A nanobody against a DUF2316 family protein from Gleimia hominis

The surface this nanobody covers is built from several short helices and the loops beside them, and it offers aromatic and aliphatic side chains with polar groups among them. It belongs to a DUF2316 family protein from Gleimia hominis, possibly a single domain of it.

The target sequence is: MSINAKQCDATAHELQNLCNKLTVSPAWIATKLGYANEQYLHEVLAIAPSVNPAEVWRVRDFLCAVAAKEGVRVPAFSVLKSSMRSTAKMWFGNWEVPAVD

The starting nanobody is: QVQLVETGGGLVQAGGSLRLSCAASGSTFSSYNMGWFRQAPGKEREFVATIDHSGSLTYYADSVKGRFTISRDNGKNMVYLQMHSLKPEDTAIYYCAANRYFFFGGSPGDVYWGQGTQVTVSS

Predicted complex (target, then binder):
């Protein structure tokens, strides 16, 4: 398994675990992110081959913002570390995280 | 540890095509993810396309989807950007870049950059 495949597997696991800890529904999350349906959210969380890496970062940042509002502890991400966000924006382009109301 | 040299830039009319090449020197080229970036005068450098070390995963900026294709040849240590349907807005210096992490480049010192090649698209 390549380094990239191991990183994708670990990231998908970490994101799904965070999403499962939140009280908001996947439908609500998908709506806030502007997705047409929950299926696309699930594809992003699983890092399906067609998903833009910037969208993975965008979901990660949004889930962290929701977690902060809910008082849920965010686990340490092994790949999508906050110290790497500037480099990721350079590689993949900027992304915008919606407000958590 | 990786040196990158871009070629293939030039002057082309709108609607035309160009193919950029990036030659890499280094014994571990096949372990690097590659990208193309561009910088227009007075603007920040922006992402164009990336390809993973195996060549199986590619991503594009929305502004170039359907018009540009990134590819690589690990046997020749080459990365390419095939550009079609060029617009004046594509005018920029195009840079090849290499890094070891697909989702991000690691620390800034882990990203290697070429010197760039000028692409100019006239109306």
């Amino acid at each position: 398994m390549s380094i990239n495949a191991k990183q994708c597997d670990a990231t998908a696991h970490e994101l799904q675990n965070l999403c499962n800890k939140l009280t908001v529904s996947p439908a609500w999350i998908a709506t806030k992110l502007g997705y047409a349906n929950e299926q696309y959210l699930h594809e992003v969380l699983a890092i399906a081959p067609s998903v833009n890496p910037a969208e993975v970062w965008r979901v990660r940042d949004f889930l962290c913002a929701v977690a902060a509002k809910e008082g849920v502890r965010v686990p340490a991400f092994s790949v999508l570390k906050s110290s790497m966000r500037s480099t990721a924006k350079m590689w993949f382009g900027n992304w915008e995280v919606p407000a958590v109301d | 540890q990786v040196q990158l040299v871009e070629t293939g830039g030039g002057l082309v009319q709108a609607g035309g095509s160009l193919r950029l090449s990036c030659a890499a020197s280094g014994s571990t080229f096949s372990s690097y993810n590659m990208g193309w970036f561009r910088q227009a005068p007075g603007k920040e450098r922006e992402f164009v396309a990336t390809i993973d070390h195996s060549g199986s995963l590619t991503y594009y900026a929305d502004s170039v989807k359907g018009r540009f294709t990134i590819s690589r040849d690990n046997g020749k240590n080459m990365v390419y950007l095939q550009m079609h349907s060029l617009k004046p807005e594509d005018t920029a210096i195009y840079y090849c870049a290499a890094n070891r992490y697909f989702f991000f480049g690691g620390s800034p010192g882990d990203v290697y950059w070429g010197q760039g090649t000028q692409v100019t698209v006239s109306s």

All structures and changes in binding here come from prediction, and none from measurement. Numbering runs sequentially along each chain, without an antibody scheme.

At the outset, the binder's Phe37, Phe47, Thr50 and Asn99 gather around target Trp91, while its CDR3 residue Phe104 lies against target Trp57 and Leu80. Each candidate mutates the running best, initially this design, and is compared with it.

We begin in CDR3, with Phe103 to Tyr and Gly106 to Asp. Phe103 grazes target Phe92, and the Gly106 backbone hydrogen-bonds to target Thr87. The candidate scores below the running best. It has no reliable pose; perhaps a charged side chain fits poorly where the backbone approaches the target.

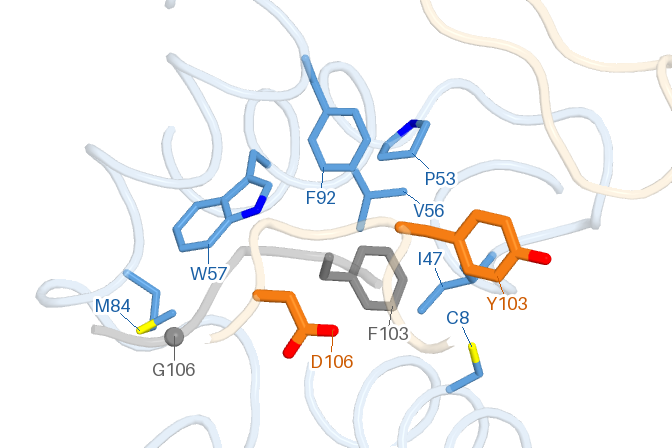
Phe103 to Tyr and Gly106 to Asp near target Pro53, Trp57 and Phe92, with old side chains gray, new ones orange and target residues blue. Dashes in these pictures mark polar contacts in a single prediction; some don't hold up in repeat predictions, and the text doesn't count them.

Next, Phe103 to Tyr is paired with Asn33 to Asp, in CDR1, where the asparagine hydrogen-bonds to target Asn4. The pair is predicted to stabilize the complex and becomes the running best. Asp33 only brushes the target, but Tyr103 rests on target Ile3 and Pro53, and binder Phe37 and Leu57 gain target Met90 and Pro49, respectively. Broader packing may explain the gain, and tyrosine's acceptance here casts suspicion on the earlier Asp106.

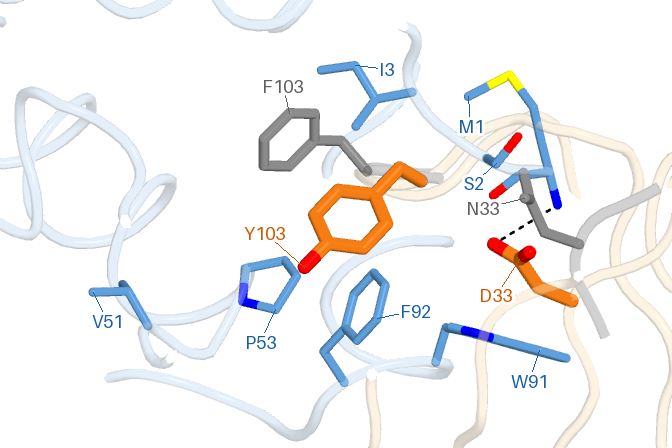
Phe103 to Tyr and Asn33 to Asp, with target Ser2, Ile3, Pro53 and Trp91.

Now come His53 to Asn, Tyr59 to Leu and Phe102 to Ala. His53 hydrogen-bonds to target Ser2, which Phe102 skims; Tyr59 hydrogen-bonds to the target's Pro49 backbone and covers Asn52 and Pro53. The candidate scores level with the running best and is set aside. Asn53 bonds to the target's Met1 backbone, Ala102 meets Trp91, and Leu59 adds Phe92 but forfeits the hydrogen bond. Gains and losses may cancel.

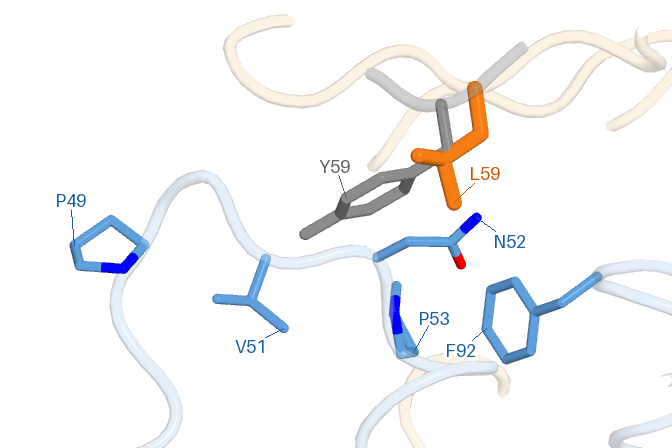
Tyr59 to Leu, with target Pro49, Asn52, Pro53 and Phe92.

Tyr103 to Pro replaces the ring lying on target Ile3 and Pro53. Predicted stability is essentially unchanged, and the tyrosine stays. Proline touches the target only lightly, but binder Phe104 picks up target Cys8, which may compensate.

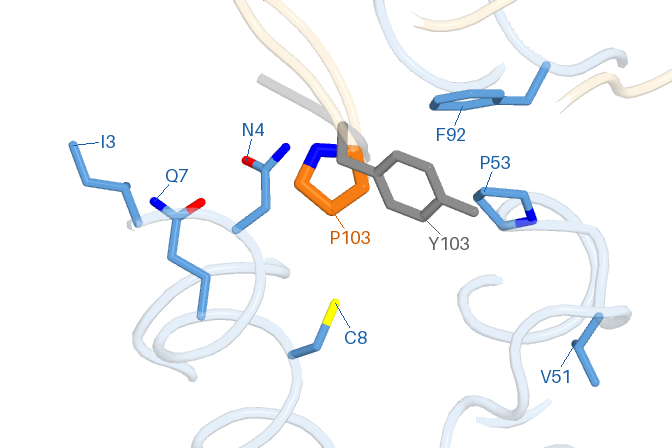
Tyr103 to Pro, with target Ile3, Asn4, Gln7 and Pro53.

Asn99 to Lys alters a CDR3 residue resting on target Trp91. This candidate is expected to be a much stronger binder and takes over as the running best. Lysine keeps the same partner, while binder Phe104 gains target Cys8. A long chain with a positive tip can suit the electron-rich face of tryptophan, though the contacts alone do not establish that explanation.

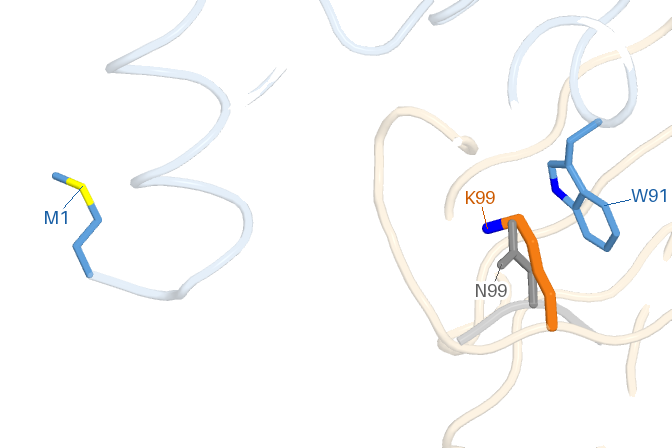
Asn99 to Lys, with target Met1 and Trp91.

Tyr59 to Val, Ala97 to Tyr and Tyr101 to Gln arrive together. Tyr59 holds the target's Pro49 backbone and Asn52, Pro53 and Phe92; Ala97 meets target Trp91, and Tyr101 target Asn4. The set is predicted to destabilize the complex greatly. No dependable pose emerges. Crowding at Trp91 or lost reach from position 59 could be responsible.

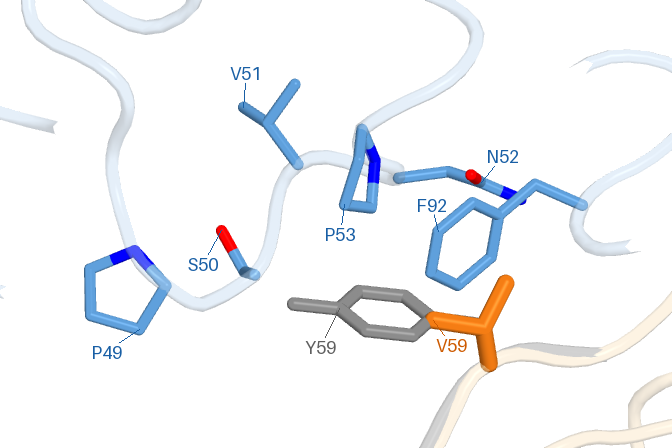
Tyr59 to Val, laid onto the earlier pose, with target Pro49, Asn52, Pro53 and Phe92.

Gly105 to Ser changes a residue in glancing contact with target Thr87, Ala88, Trp91 and Phe92. The result scores far below the running best. Serine skims target Val79 and Met84 instead, binder Tyr59 loses its hydrogen bond and its Phe92 contact, and binder Phe102 leaves target Met84. Such scattered losses suggest that the loop needs glycine's small size or backbone freedom.

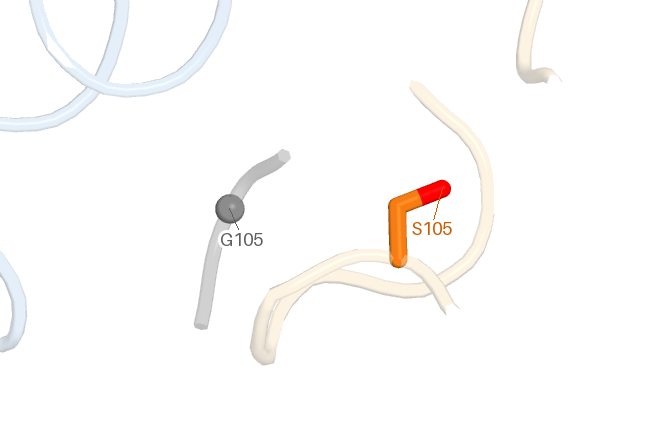
Gly105 to Ser, with the old binder laid onto the new pose and no target residue near enough to draw.

The next candidate combines Thr50 to Val, Tyr101 to Pro and Ser107 to Arg. Thr50 sits on target Trp91, Tyr101 on target Asn4, and Ser107 just reaches target Thr87. Together they are predicted to stabilize the complex greatly, and all are carried forward. Val50 touches both target Trp91 and Phe92, Pro101 makes no lasting contact, and Arg107 brushes target Met84 and Thr87. Exchanging a hydroxyl for a methyl plausibly suits the aromatic patch, and proline may stiffen CDR3, but their contributions cannot be separated.

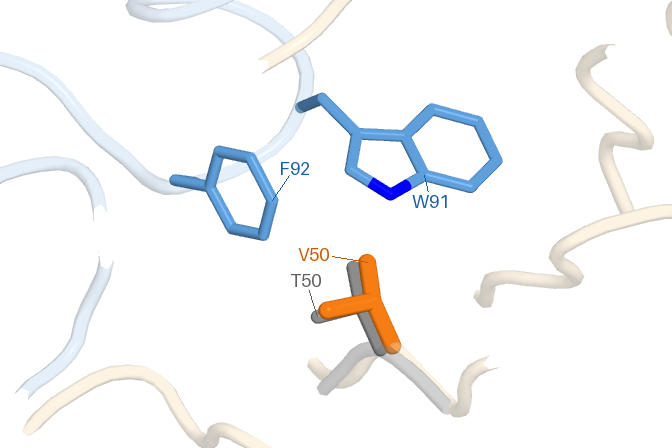
Thr50 to Val, with target Trp91 and Phe92.

Consider Phe102 to Ile with Phe104 to Trp. Phe102 now covers target Gln7, Val79 and Met84. Phe104 nestles among target Gln7, Cys8, Thr11, Ile47, Val56, Trp57, Val79 and Leu80, its backbone hydrogen-bonded to Trp57. A much weaker binder is expected. Ile102 has no persistent partner, and Trp104 keeps the hydrogen bond but leaves Gln7, Cys8 and Thr11. The larger ring probably cannot sit as phenylalanine does.

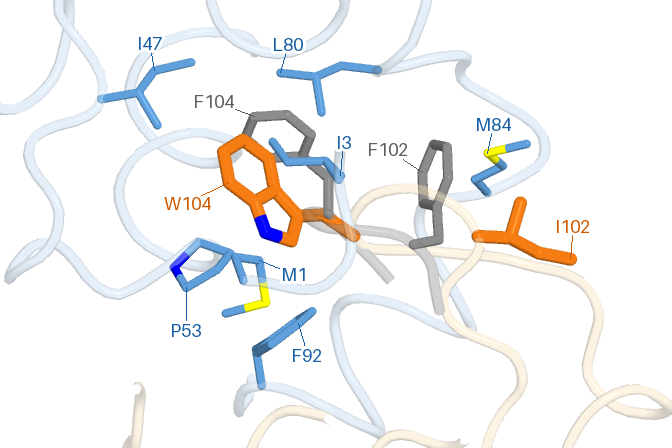
Phe104 to Trp and Phe102 to Ile, with target Met1, Ile3, Ile47, Pro53 and Leu80.

Val50 to Ile, Phe102 to Tyr and Gly106 to Asn each add bulk, respectively at target Trp91 and Phe92, at Gln7, Val79 and Met84, and at the hydrogen bond to Thr87. This candidate falls far below the running best in score. Its pose is uncertain, so crowding is only a guess, although both candidates that replace Gly106 have fared poorly.

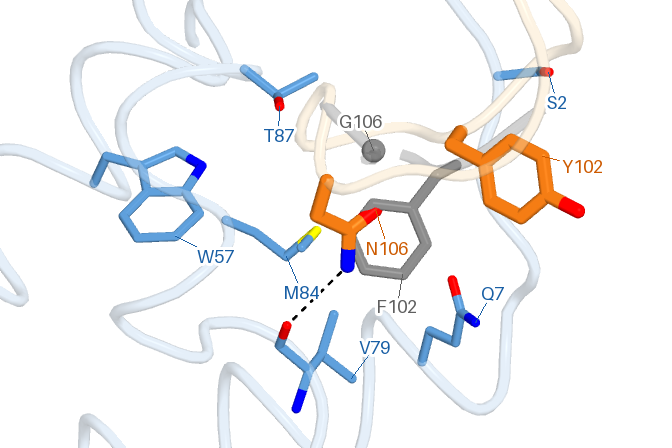
Phe102 to Tyr and Gly106 to Asn, with target Gln7, Val79, Met84 and Thr87.

With Tyr59 to Asn and Lys99 to Tyr, we change the ring spanning target Pro49, Val51, Asn52, Pro53 and Phe92, and the lysine on target Trp91. The prediction is a greatly destabilized complex. There is no trustworthy pose to inspect, but asparagine offers less packing surface, and tyrosine lacks lysine's charge and flexibility.

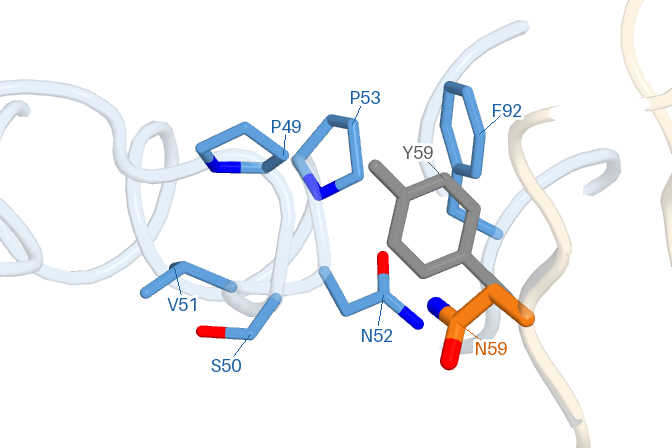
Tyr59 to Asn, laid onto the earlier pose, with target Pro49, Val51, Pro53 and Phe92.

Then come Gly35 to Ser, Tyr103 to Ala and Arg107 to Gln. Gly35 grazes target Trp91, and Arg107 target Met84 and Thr87. Tyr103 now contacts target Asn4, Cys8, Ile47 and Pro53, with a backbone hydrogen bond to Gln7. The candidate is expected to be a far weaker binder. It cannot be placed with confidence; lost tyrosine packing and crowding beside Trp91 are both plausible causes.

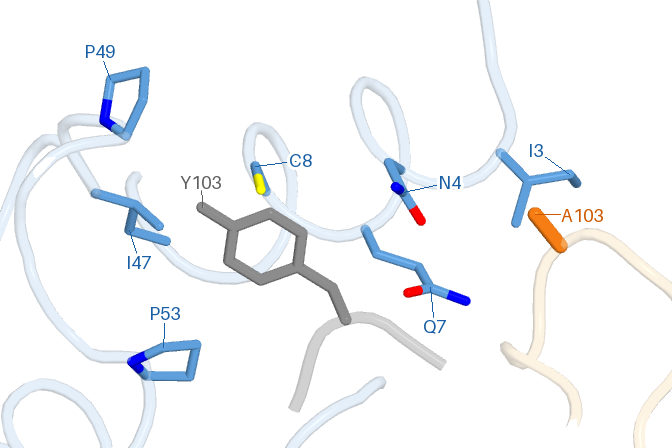
Tyr103 to Ala, laid onto the earlier pose, with target Asn4, Gln7, Cys8, Ile47 and Pro53.

Phe104 to Ile puts a branched side chain in place of the ring held between target Cys8, Val56, Trp57, Leu80 and their neighbors. It scores below the running best. Ile104 keeps no stable contact, binder Tyr103 loses target Ile47, and binder Gly106 loses its bond to target Thr87. Hydrophobicity alone seems insufficient in this pocket.

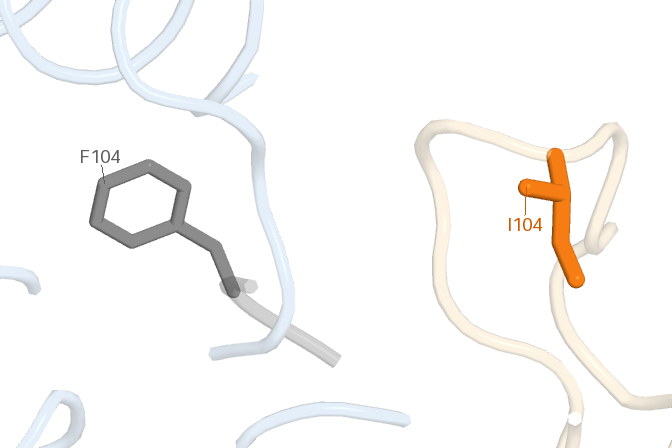
Phe104 to Ile, with the old binder laid onto the new pose and no target residue near enough to draw.

Phe104 to Trp, by itself, enlarges the ring in that same pocket. It is predicted to destabilize the complex severely. Tryptophan retains target Ile47, Pro53's neighbor Val56 and Leu80, and adds Pro53 itself, but loses Trp57, while binder Phe102 comes away from target Gln7, Val79 and Met84. This mutation therefore suffices for a large loss, probably because its bulk displaces the loop.

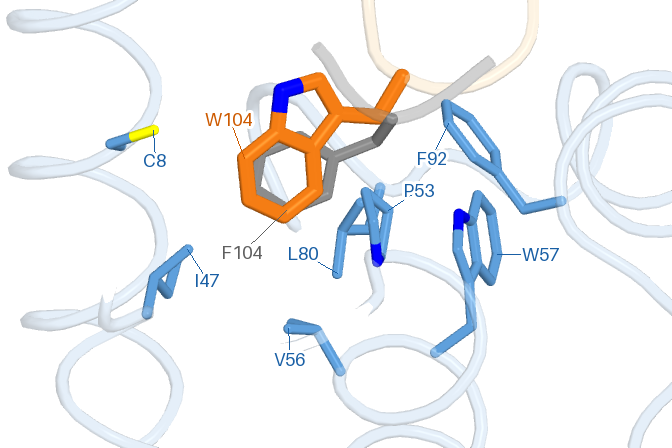
Phe104 to Trp, with target Ile47, Pro53, Val56, Trp57 and Leu80.

Phe102 to Thr and Tyr103 to Pro remove the rings covering target Gln7, Val79 and Met84, and target Asn4, Cys8, Ile47 and Pro53. We expect a weaker binder. Thr102 merely brushes target Asn4, and Pro103 meets Gln7 and Cys8. Both positions tolerated smaller residues earlier, but their rings have since gained contacts and may now matter more.

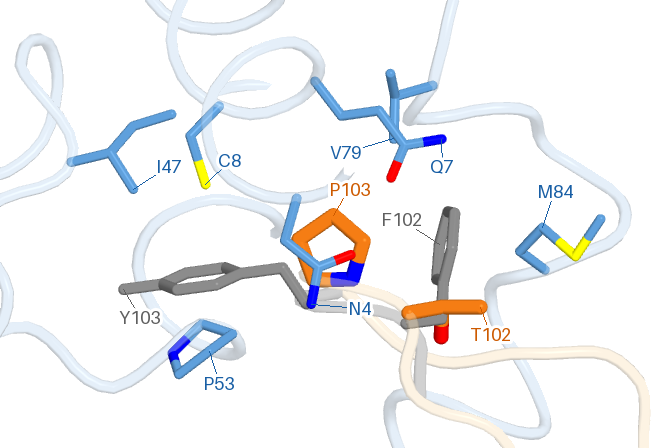
Tyr103 to Pro and Phe102 to Thr, with target Asn4, Gln7, Cys8, Val79 and Met84.

Phe104 to Ser swaps the ring beside target Cys8, Trp57 and Leu80 for a small polar group. The candidate scores far below the running best. No convincing pose is found, and serine presumably leaves the largely hydrophobic pocket unfilled.

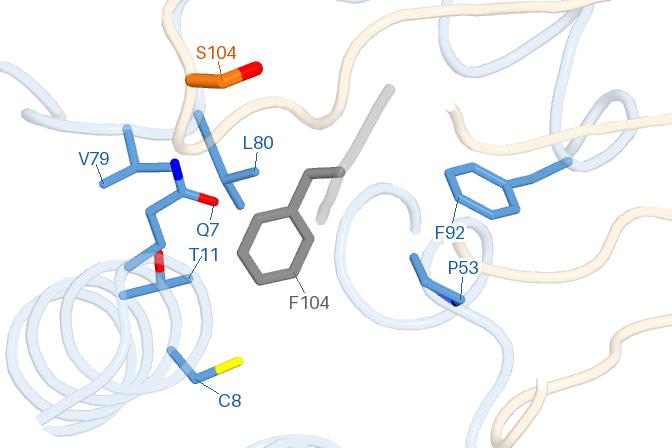
Phe104 to Ser, laid onto the earlier pose, with target Gln7, Cys8, Thr11, Val79 and Leu80.

The best design overall carries Asn33 to Asp, Thr50 to Val, Asn99 to Lys, Tyr101 to Pro, Phe103 to Tyr and Ser107 to Arg. It is expected to be a much stronger binder than the start, and its modelled interface is confident.

Its sequence is: QVQLVETGGGLVQAGGSLRLSCAASGSTFSSYDMGWFRQAPGKEREFVAVIDHSGSLTYYADSVKGRFTISRDNGKNMVYLQMHSLKPEDTAIYYCAAKRPFYFGGRPGDVYWGQGTQVTVSS

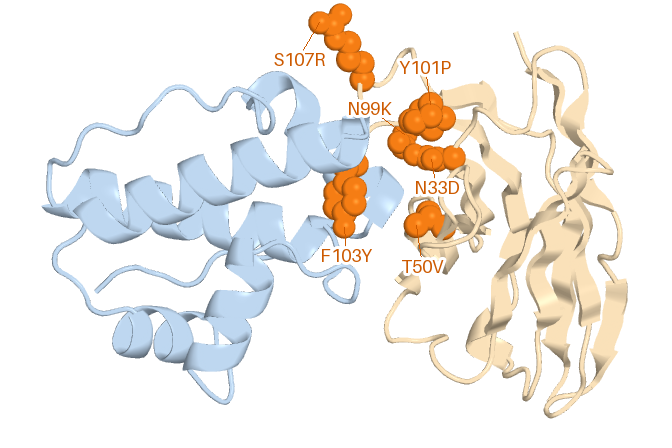
The whole final complex, with the target pale blue, the binder pale orange and side chains differing from the start as orange spheres.

What does this target want? The predictions favor phenylalanine at binder position 104, in the pocket around target Cys8, Val56, Trp57 and Leu80, over a larger, branched or small polar residue. Around target Met90, Trp91 and Phe92, they favor lysine at 99 within a nonpolar cradle of binder Phe37, Phe47, Val50, Ala97 and Trp113. With less certainty, since the evidence comes mostly from combined mutations, they favor aromatic rings at 102 and 103 and tyrosine at 59, which bonds to the target's Pro49 backbone, though leucine was tolerated there earlier. They argue against replacing Gly105 and, more tentatively, against adding a side chain at Gly106, where the binder's backbone meets target Thr87.